# Fitting a nanobody to the strands of a bacterial cupin

How do you grip a protein surface where greasy and polar groups lie side by side? Hydrophobic side chains favor burial, but covering a polar group costs it its water, so the binder may need to offer a hydrogen bond in return. That is our problem on a bacterial cupin type-2 domain-containing protein, where the site consists of strands and their neighboring loops.

Here is the target: MKKMNLLENQEFNDLNPHAQTLLANNHNRIMRFMLKPGQLLKEHQAPSSAVNIVVLEGHGLFSDAEGNTQELGPLDLIVYEPGEKHAVQALEQNLVFLAILKESPMQEFSKEVGVMA

And here is our starting nanobody: QVQLVESGGGLVQAGGSLRLSCAASGRTSSLDTMGWFRQAQGKEREFVATIFLDVPMRYYTNSVKGRFTISRDDATNTVYLQMNSLKPEDTAIYYCAASPSQNVLKFRKVEGIDYWGQGTQVTVSS

A model of the two together, with the target as the first chain:
Amino acid sequence: MKKMNLLENQEFNDLNPHAQTLLANNHNRIMRFMLKPGQLLKEHQAPSSAVNIVVLEGHGLFSDAEGNTQELGPLDLIVYEPGEKHAVQALEQNLVFLAILKESPMQEFSKEVGVMA
Amino acid sequence: QVQLVESGGGLVQAGGSLRLSCAASGRTSSLDTMGWFRQAQGKEREFVATIFLDVPMRYYTNSVKGRFTISRDDATNTVYLQMNSLKPEDTAIYYCAASPSQNVLKFRKVEGIDYWGQGTQVTVSS
């Protein structure tokens, strides 16, 4: 059993989004993203896994593969299909969101992992 | 400097469609965002839509979502606004806008725009 408080020990970078791996094992990968207002997490995808995203704090624009955006806020859930491209921009407040992926075998994962890995 | 030239405005019946174009010229390689604002008579200029030029993100004000579509032609530095299901409330001067910033918070405000076109009139008759 592992316990983490997702509101504690947050870290934000001045220029670019901060991506933090909270857990990575043979079963799943859990990442926390922390963006200052206006920061842009450029187009990403996870080729072999759905990406389950939960917003924890703030509001952000989350794009689909065609570039259309939705505004998401705390406790909103969005799921990207495997290989579905997406980009994220933080709005007026710091944006914190959790991304949960299925961990693939180590060799396949390393070849398929983009910026989110 | 950057110059923006709008075209495609005109008179259309309610429920109709128009396509606006904005051609950018000059030092366009410094631009990261282009989009559209509008100003109805007696009202303040308001944000309509924006597109990021090197990241596939588009953002719309709520009143036009689902009816308007912003797009671009990379080869010609031209941005389009396809306006469908037009309403009399859409009547306004439409201005092309551009900025070297990829920040929607800045772009959706008049004060955050670096370059403006001269505007094109759209009139939607009832």

Numbering runs sequentially along each chain, not by an antibody scheme. The nanobody reaches the site with its CDR2 and CDR3 loops. Nothing here is measured at the bench: structures and binding effects alike are computational predictions.

Every substitution is in the binder. We compare each variant with the parent, the best design so far, and carry its changes forward only if it is predicted to improve on it.

## Tryptophan in place of Val55, isoleucine in place of Val104

Val55, in CDR2, rests against the target's Leu40 and Lys42. Val104, in CDR3, touches the target's Leu61 and hydrogen-bonds through its backbone to Gln89.

Next to the parent, this variant is predicted to bind better, and it becomes the new parent. Trp55 reaches a different patch of the target: Glu43, Ser63, Gly67, His86 and Ala87. Ile104 keeps valine's contacts. The broad ring may help, but we cannot yet separate the substitutions.

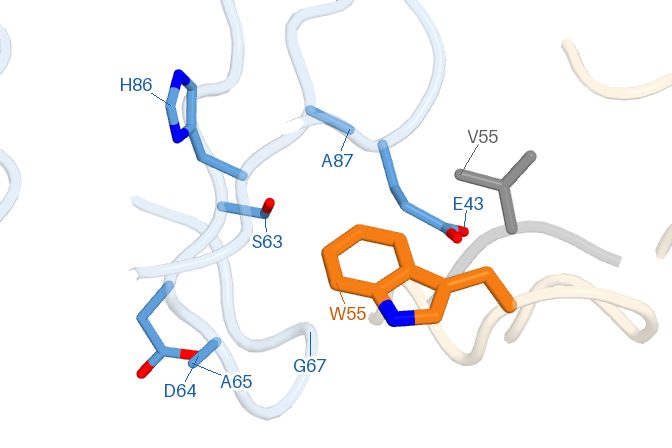
Tryptophan (orange) in place of Val55 (gray), with target residues (blue) including Glu43, Ser63, His86 and Ala87. The close-ups each come from a single predicted structure, whose polar contacts are dashed; only those that persist from model to model count as bonds in the text.

## Glutamine in place of Asn103

Asn103, in CDR3, only grazes the target's Gly38 and Gln89.

Following this substitution, predicted binding is sharply reduced, and no reliable bound arrangement emerges. Such faint contacts don't explain so large an effect; perhaps the shorter amide helps shape the loop.

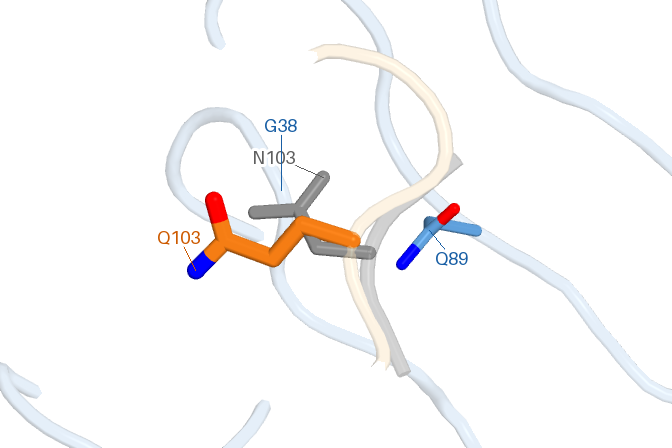
Glutamine in place of Asn103, with the target's Gly38 and Gln89.

## Lysine in place of Ile104, leucine in place of Arg108

Ile104 lies against the target's Leu61, while Arg108, also in CDR3, forms a salt bridge with the target's Glu92.

Together, these substitutions strongly disfavor predicted binding, and the complex cannot be modelled with confidence. We have put a charge beside a leucine and removed an ion pair; either could be responsible.

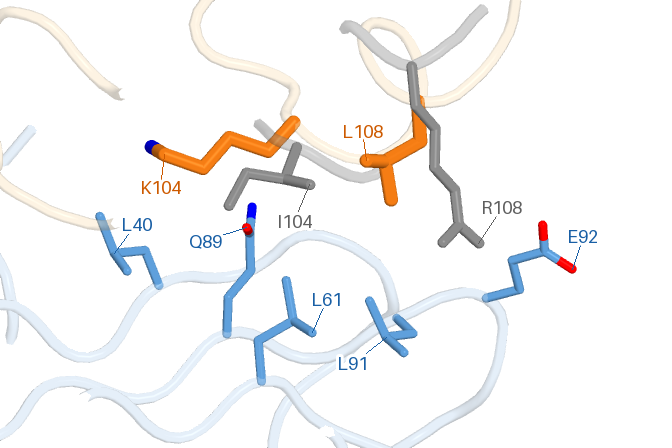
Lysine in place of Ile104 and leucine in place of Arg108, with the target's Leu61, Gln89 and Glu92.

## Phenylalanine in place of Asn103, isoleucine in place of Leu105

Asn103 sits at the fringe of the interface, and Leu105 lies against the target's Pro37, Leu91 and Glu92.

This variant shows a large loss in predicted affinity. Phe103 meets the target's Gly38, but Ile105 loses Pro37, and over in CDR2, Trp55 loses Ser63, Gly67 and His86. Perhaps the pair shifts how the whole nanobody sits.

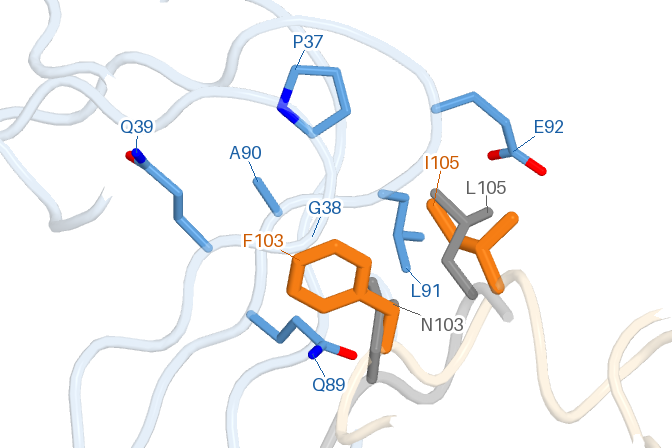
Phenylalanine in place of Asn103 and isoleucine in place of Leu105, with the target's Pro37, Gly38, Leu91 and Glu92.

## Valine in place of Trp55

Now we undo just one of our first substitutions, removing the ring that spans the target from Glu43 to Ala87.

Compared with the parent, the variant is predicted to bind worse. Val55 merely brushes the target's Leu40, Glu43 and Ala87, and contacts gained by its neighbors apparently don't compensate. This isolates a benefit of tryptophan, probably the surface it covers.

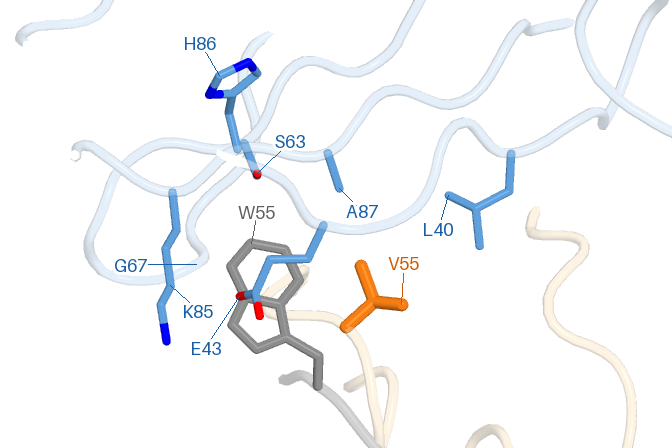
Valine in place of Trp55, with the target's Leu40, Glu43, Ser63 and Ala87.

## Tryptophan in place of Tyr59, asparagine in place of Ile104

Tyr59, in CDR2, and Ile104 both lean on the target's Leu61.

With these changes, predicted binding falls steeply. Yet both new residues still touch Leu61, and Asn104 adds a hydrogen bond to the target's Gln89. The contacts don't account for the loss, though burying an amide or accommodating a larger ring could be costly.

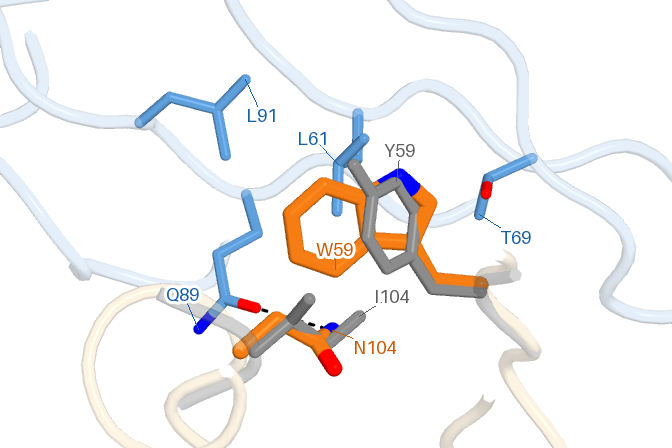
Tryptophan in place of Tyr59 and asparagine in place of Ile104, with the target's Leu61, Thr69 and Gln89.

## Glycine in place of Tyr59

Here we remove the side chain that Tyr59 lays against the target's Leu61.

Glycine strongly disfavors binding in the prediction, leaving no dependable docked structure. It offers the leucine no cover and may also loosen the binder's backbone.

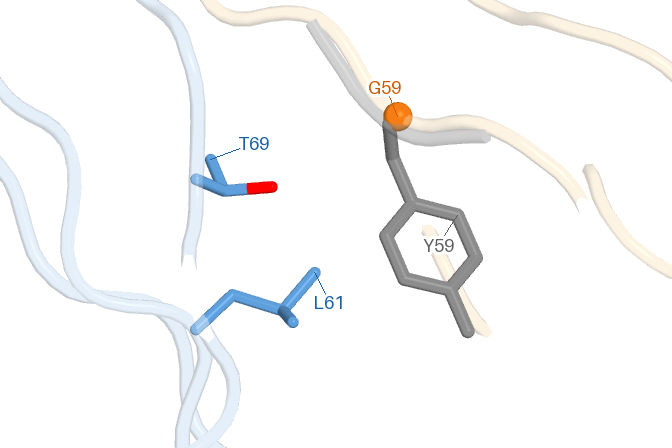
Glycine in place of Tyr59, with the target's Leu61 and Thr69.

## Valine in place of Phe52, glutamate in place of Tyr59

These CDR2 rings each meet a target leucine: Phe52 touches Leu40, and Tyr59 touches Leu61.

The result is a large drop in computed affinity, with the binder's placement uncertain. Shrinking one ring and exchanging the other for a charge plausibly strips away hydrophobic packing, though we can't divide the blame.

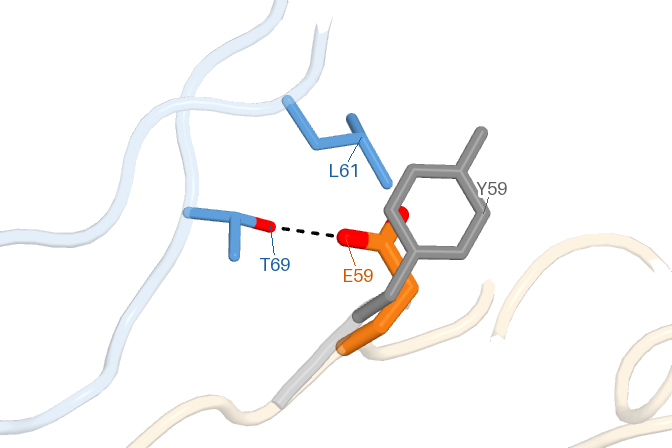
Glutamate in place of Tyr59, with the target's Leu61 and Thr69.

## Serine in place of Asn103, tyrosine in place of Leu105

We return to Asn103, skimming the target's Gly38 and Gln89, and Leu105, on its Pro37, Leu91 and Glu92.

This variant is predicted to bind about as well as the parent, which we keep. Ser103 remains peripheral, and Tyr105 retains leucine's partners while adding Gly38. Elsewhere, Arg108 gains a salt bridge to the target's Glu71 while Gln102 slips off Leu40, so gains and losses may cancel.

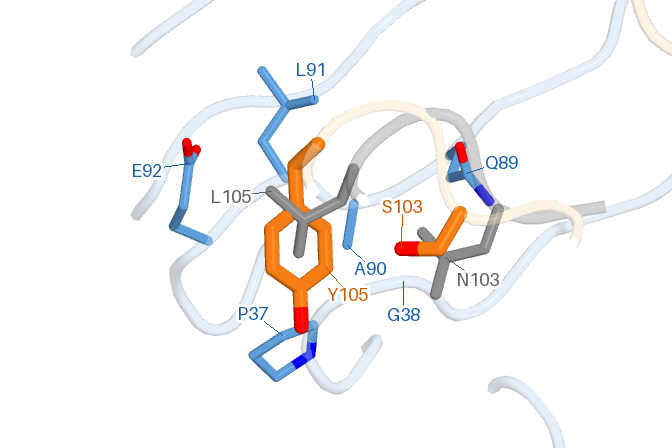
Serine in place of Asn103 and tyrosine in place of Leu105, with the target's Pro37, Gly38, Leu91 and Glu92.

## Serine in place of Tyr59

This time a small polar group replaces the ring on the target's Leu61.

After the substitution, modelled binding is reduced. Ser59 hardly reaches the target's Leu61 and Thr69, and Arg108 loses its salt bridge to Glu92. As with glycine, the likely trouble is too little side chain to cover the leucine.

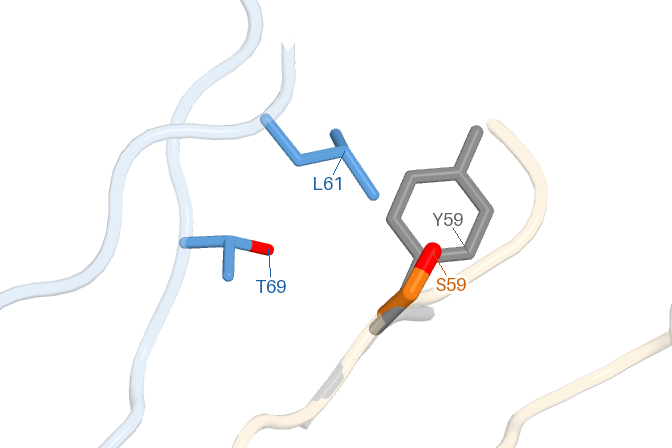
Serine in place of Tyr59, with the target's Leu61 and Thr69.

## Isoleucine in place of Asp54, valine in place of Ile104

Asp54, in CDR2, makes only glancing contact with the target's Lys42; Ile104 sits on its Leu61.

This pair weighs heavily against predicted binding. Val104 preserves isoleucine's contacts, but Ile54 finds no stable partner, Phe52 leaves the target's Leu40, and Trp55 leaves Ser63 and Gly67. Losing aspartate may disturb CDR2, although it isn't tested alone.

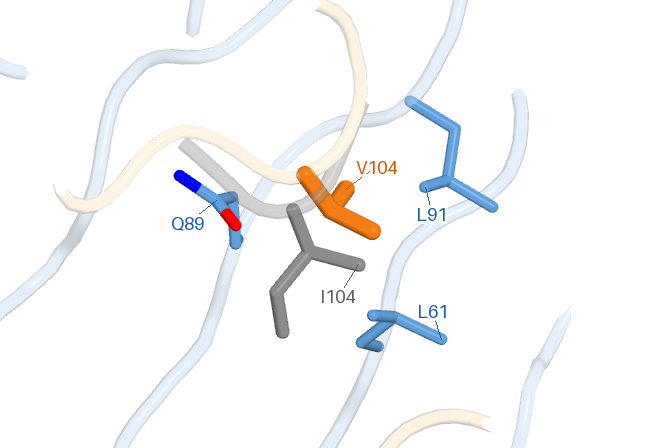
Valine in place of Ile104, with the target's Leu61, Gln89 and Leu91.

## Phenylalanine in place of Met57, valine in place of Ile104

Met57, in CDR2, touches the target's Leu61 and Thr69, and Ile104 shares that leucine.

We see a gain in predicted affinity, and both substitutions pass into the new parent. Phe57 keeps methionine's partners and adds the target's Ser63, Ala87 and Gln89, while Arg58 gains a backbone-to-backbone hydrogen bond with Thr69. Val104's contacts are unchanged. A flat ring plausibly suits this strand surface, but its contribution isn't isolated.

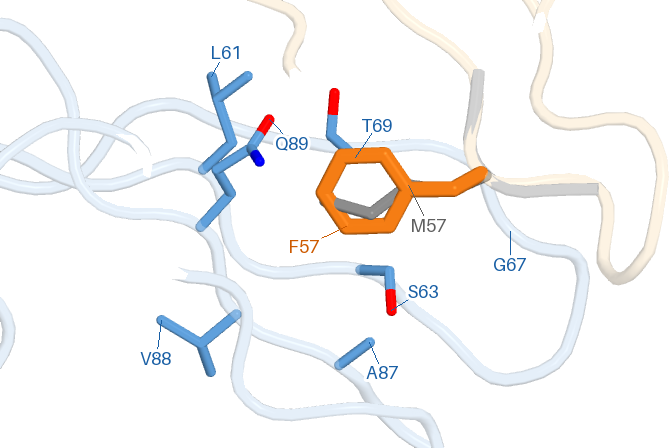
Phenylalanine in place of Met57, with the target's Leu61, Ser63, Thr69, Ala87 and Gln89.

## Glutamate in place of Gln102, isoleucine in place of Leu105

Gln102, in CDR3, hydrogen-bonds through its backbone to the target's Gln89, and Leu105 covers Pro37, Leu91 and Glu92.

Variant and parent are predicted to bind about equally well, so the parent stays. Glu102 keeps the bond, as a backbone interaction allows, and touches the target's Leu40. Ile105 keeps leucine's partners. That tolerance casts suspicion on Phe103 in the earlier pairing with Ile105.

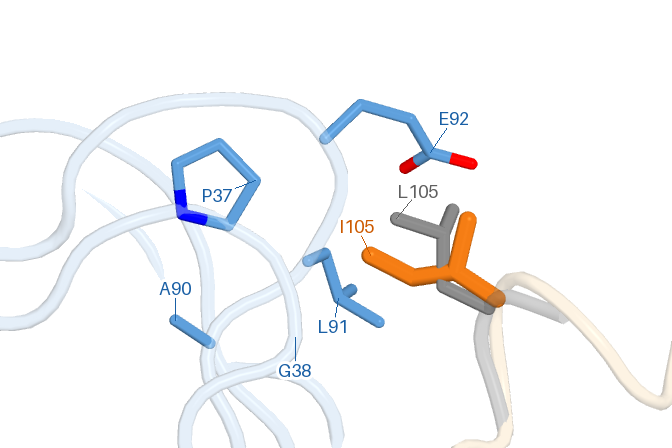
Isoleucine in place of Leu105, with the target's Pro37, Leu91 and Glu92.

## Leucine in place of Phe52, phenylalanine in place of Tyr59

Again we change the rings that meet the target's leucines, Phe52 on Leu40 and Tyr59 on Leu61.

Following these substitutions, computed binding is weaker. Phe59 still covers Leu61, but Leu52 scarcely reaches Leu40, and a new salt bridge from Asp54 to the target's Lys42 doesn't rescue the variant. Poorer packing at position 52 is plausible, though tyrosine's missing hydroxyl may matter too.

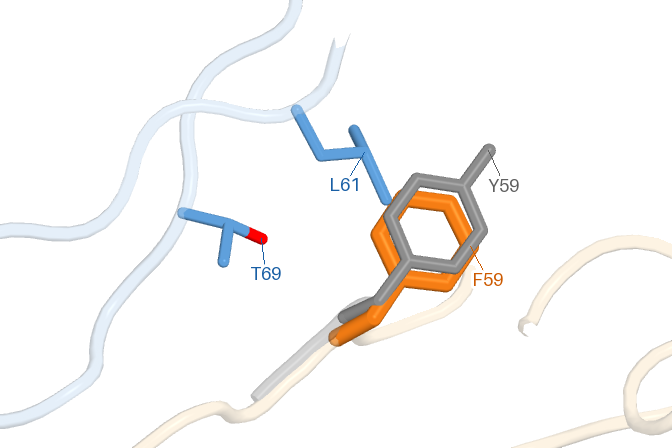
Phenylalanine in place of Tyr59, with the target's Leu61 and Thr69.

## Phenylalanine in place of Trp55

In the current parent, Trp55 hydrogen-bonds to the target's Glu43 and lies against it, Ser63, Gly67 and Ala87.

This substitution favors predicted binding, giving us a new parent. Phe55 gives up the hydrogen bond but rests on the target's Leu40, Lys42, Glu43 and Ala87. Pro56 now meets the target's Gly67, and Phe57 reaches Val88. Since valine does worse than tryptophan, the position seems to want a ring, with the smaller one fitting better beside Phe57.

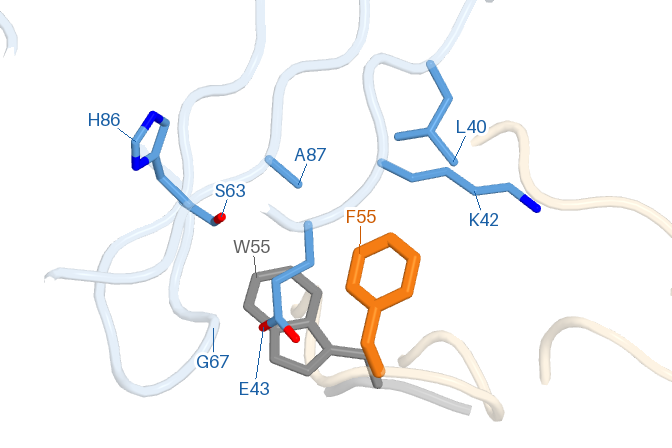
Phenylalanine in place of Trp55, with the target's Leu40, Lys42, Glu43 and Ala87.

## Valine in place of Phe55, tryptophan in place of Phe57

Between them, these phenylalanines cover the target from Leu40 across Ala87 to Leu61 and Thr69.

This variant suffers a large loss of predicted affinity and yields no trustworthy complex. Valine may leave a gap, and tryptophan may crowd the strands; we can't tell which dominates.

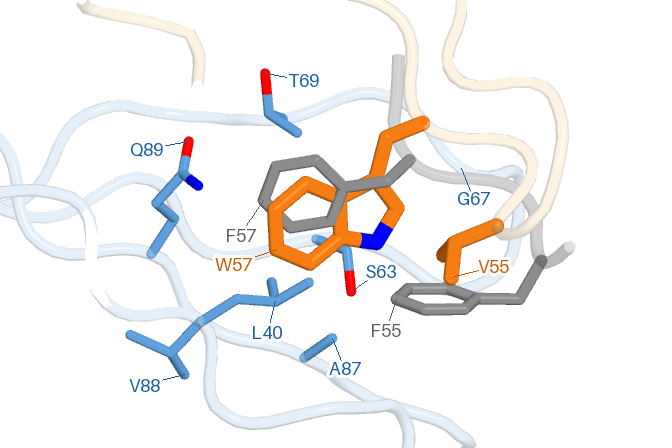
Valine in place of Phe55 and tryptophan in place of Phe57, with the target's Leu40, Thr69, Ala87 and Gln89.

## Arginine in place of Leu105

Leu105 now rests against the target's Leu91 and Glu92.

Beside the parent, this variant is predicted to bind worse. Arg105 forms a salt bridge with Glu92 and touches the target's Pro37, but loses Leu91. An exposed ion pair probably doesn't repay the lost hydrophobic contact, which the tolerated isoleucine and tyrosine both preserve.

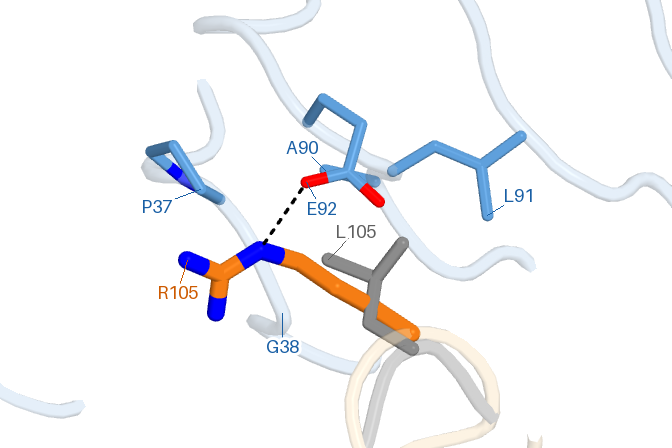
Arginine in place of Leu105, with the target's Pro37, Leu91 and Glu92.

## What this target wants from a binder

Our best design carries phenylalanine in place of both Val55 and Met57, with position 104 back at valine. It is predicted to bind far better than the starting nanobody, through a confidently modelled interface.

Its sequence is: QVQLVESGGGLVQAGGSLRLSCAASGRTSSLDTMGWFRQAQGKEREFVATIFLDFPFRYYTNSVKGRFTISRDDATNTVYLQMNSLKPEDTAIYYCAASPSQNVLKFRKVEGIDYWGQGTQVTVSS

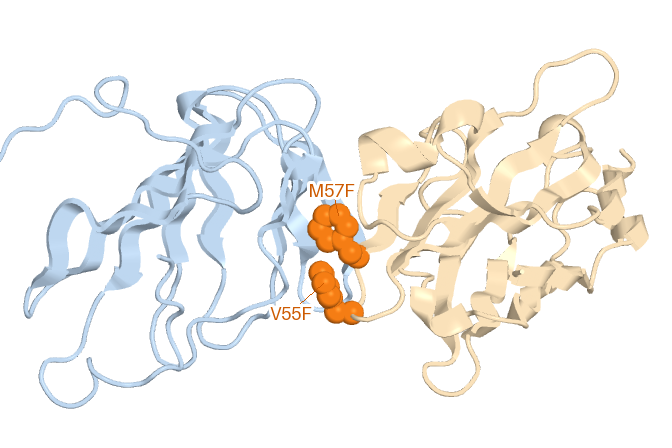
The final complex, with the target pale blue, the binder pale orange and side chains that differ from the start as orange spheres.

The predictions favor an aromatic CDR2: Phe52 and Phe55 over the target's Leu40, and Phe57 and Tyr59 over its Leu61. Alongside them, the binder's Arg58 pairs its backbone with the target's Gly67 and Thr69.

In CDR3, they favor keeping the backbone bonds from positions 102 and 104 to the target's Gln89, with valine or isoleucine at 104. Position 105 appears to need a hydrophobic surface for the target's Leu91. Arg108 supplies the salt bridge to Glu92, though its value is never tested alone.

The predictions argue against small residues at binder positions 55 and 59, arginine at 105 and glutamine at 103. Paired substitutions also suggest avoiding a bulky ring at 103, polar residues at 104, and the loss of Phe52 or Asp54. Above all, they favor well-fitted cover for the target's leucines over an extra hydrogen bond or salt bridge.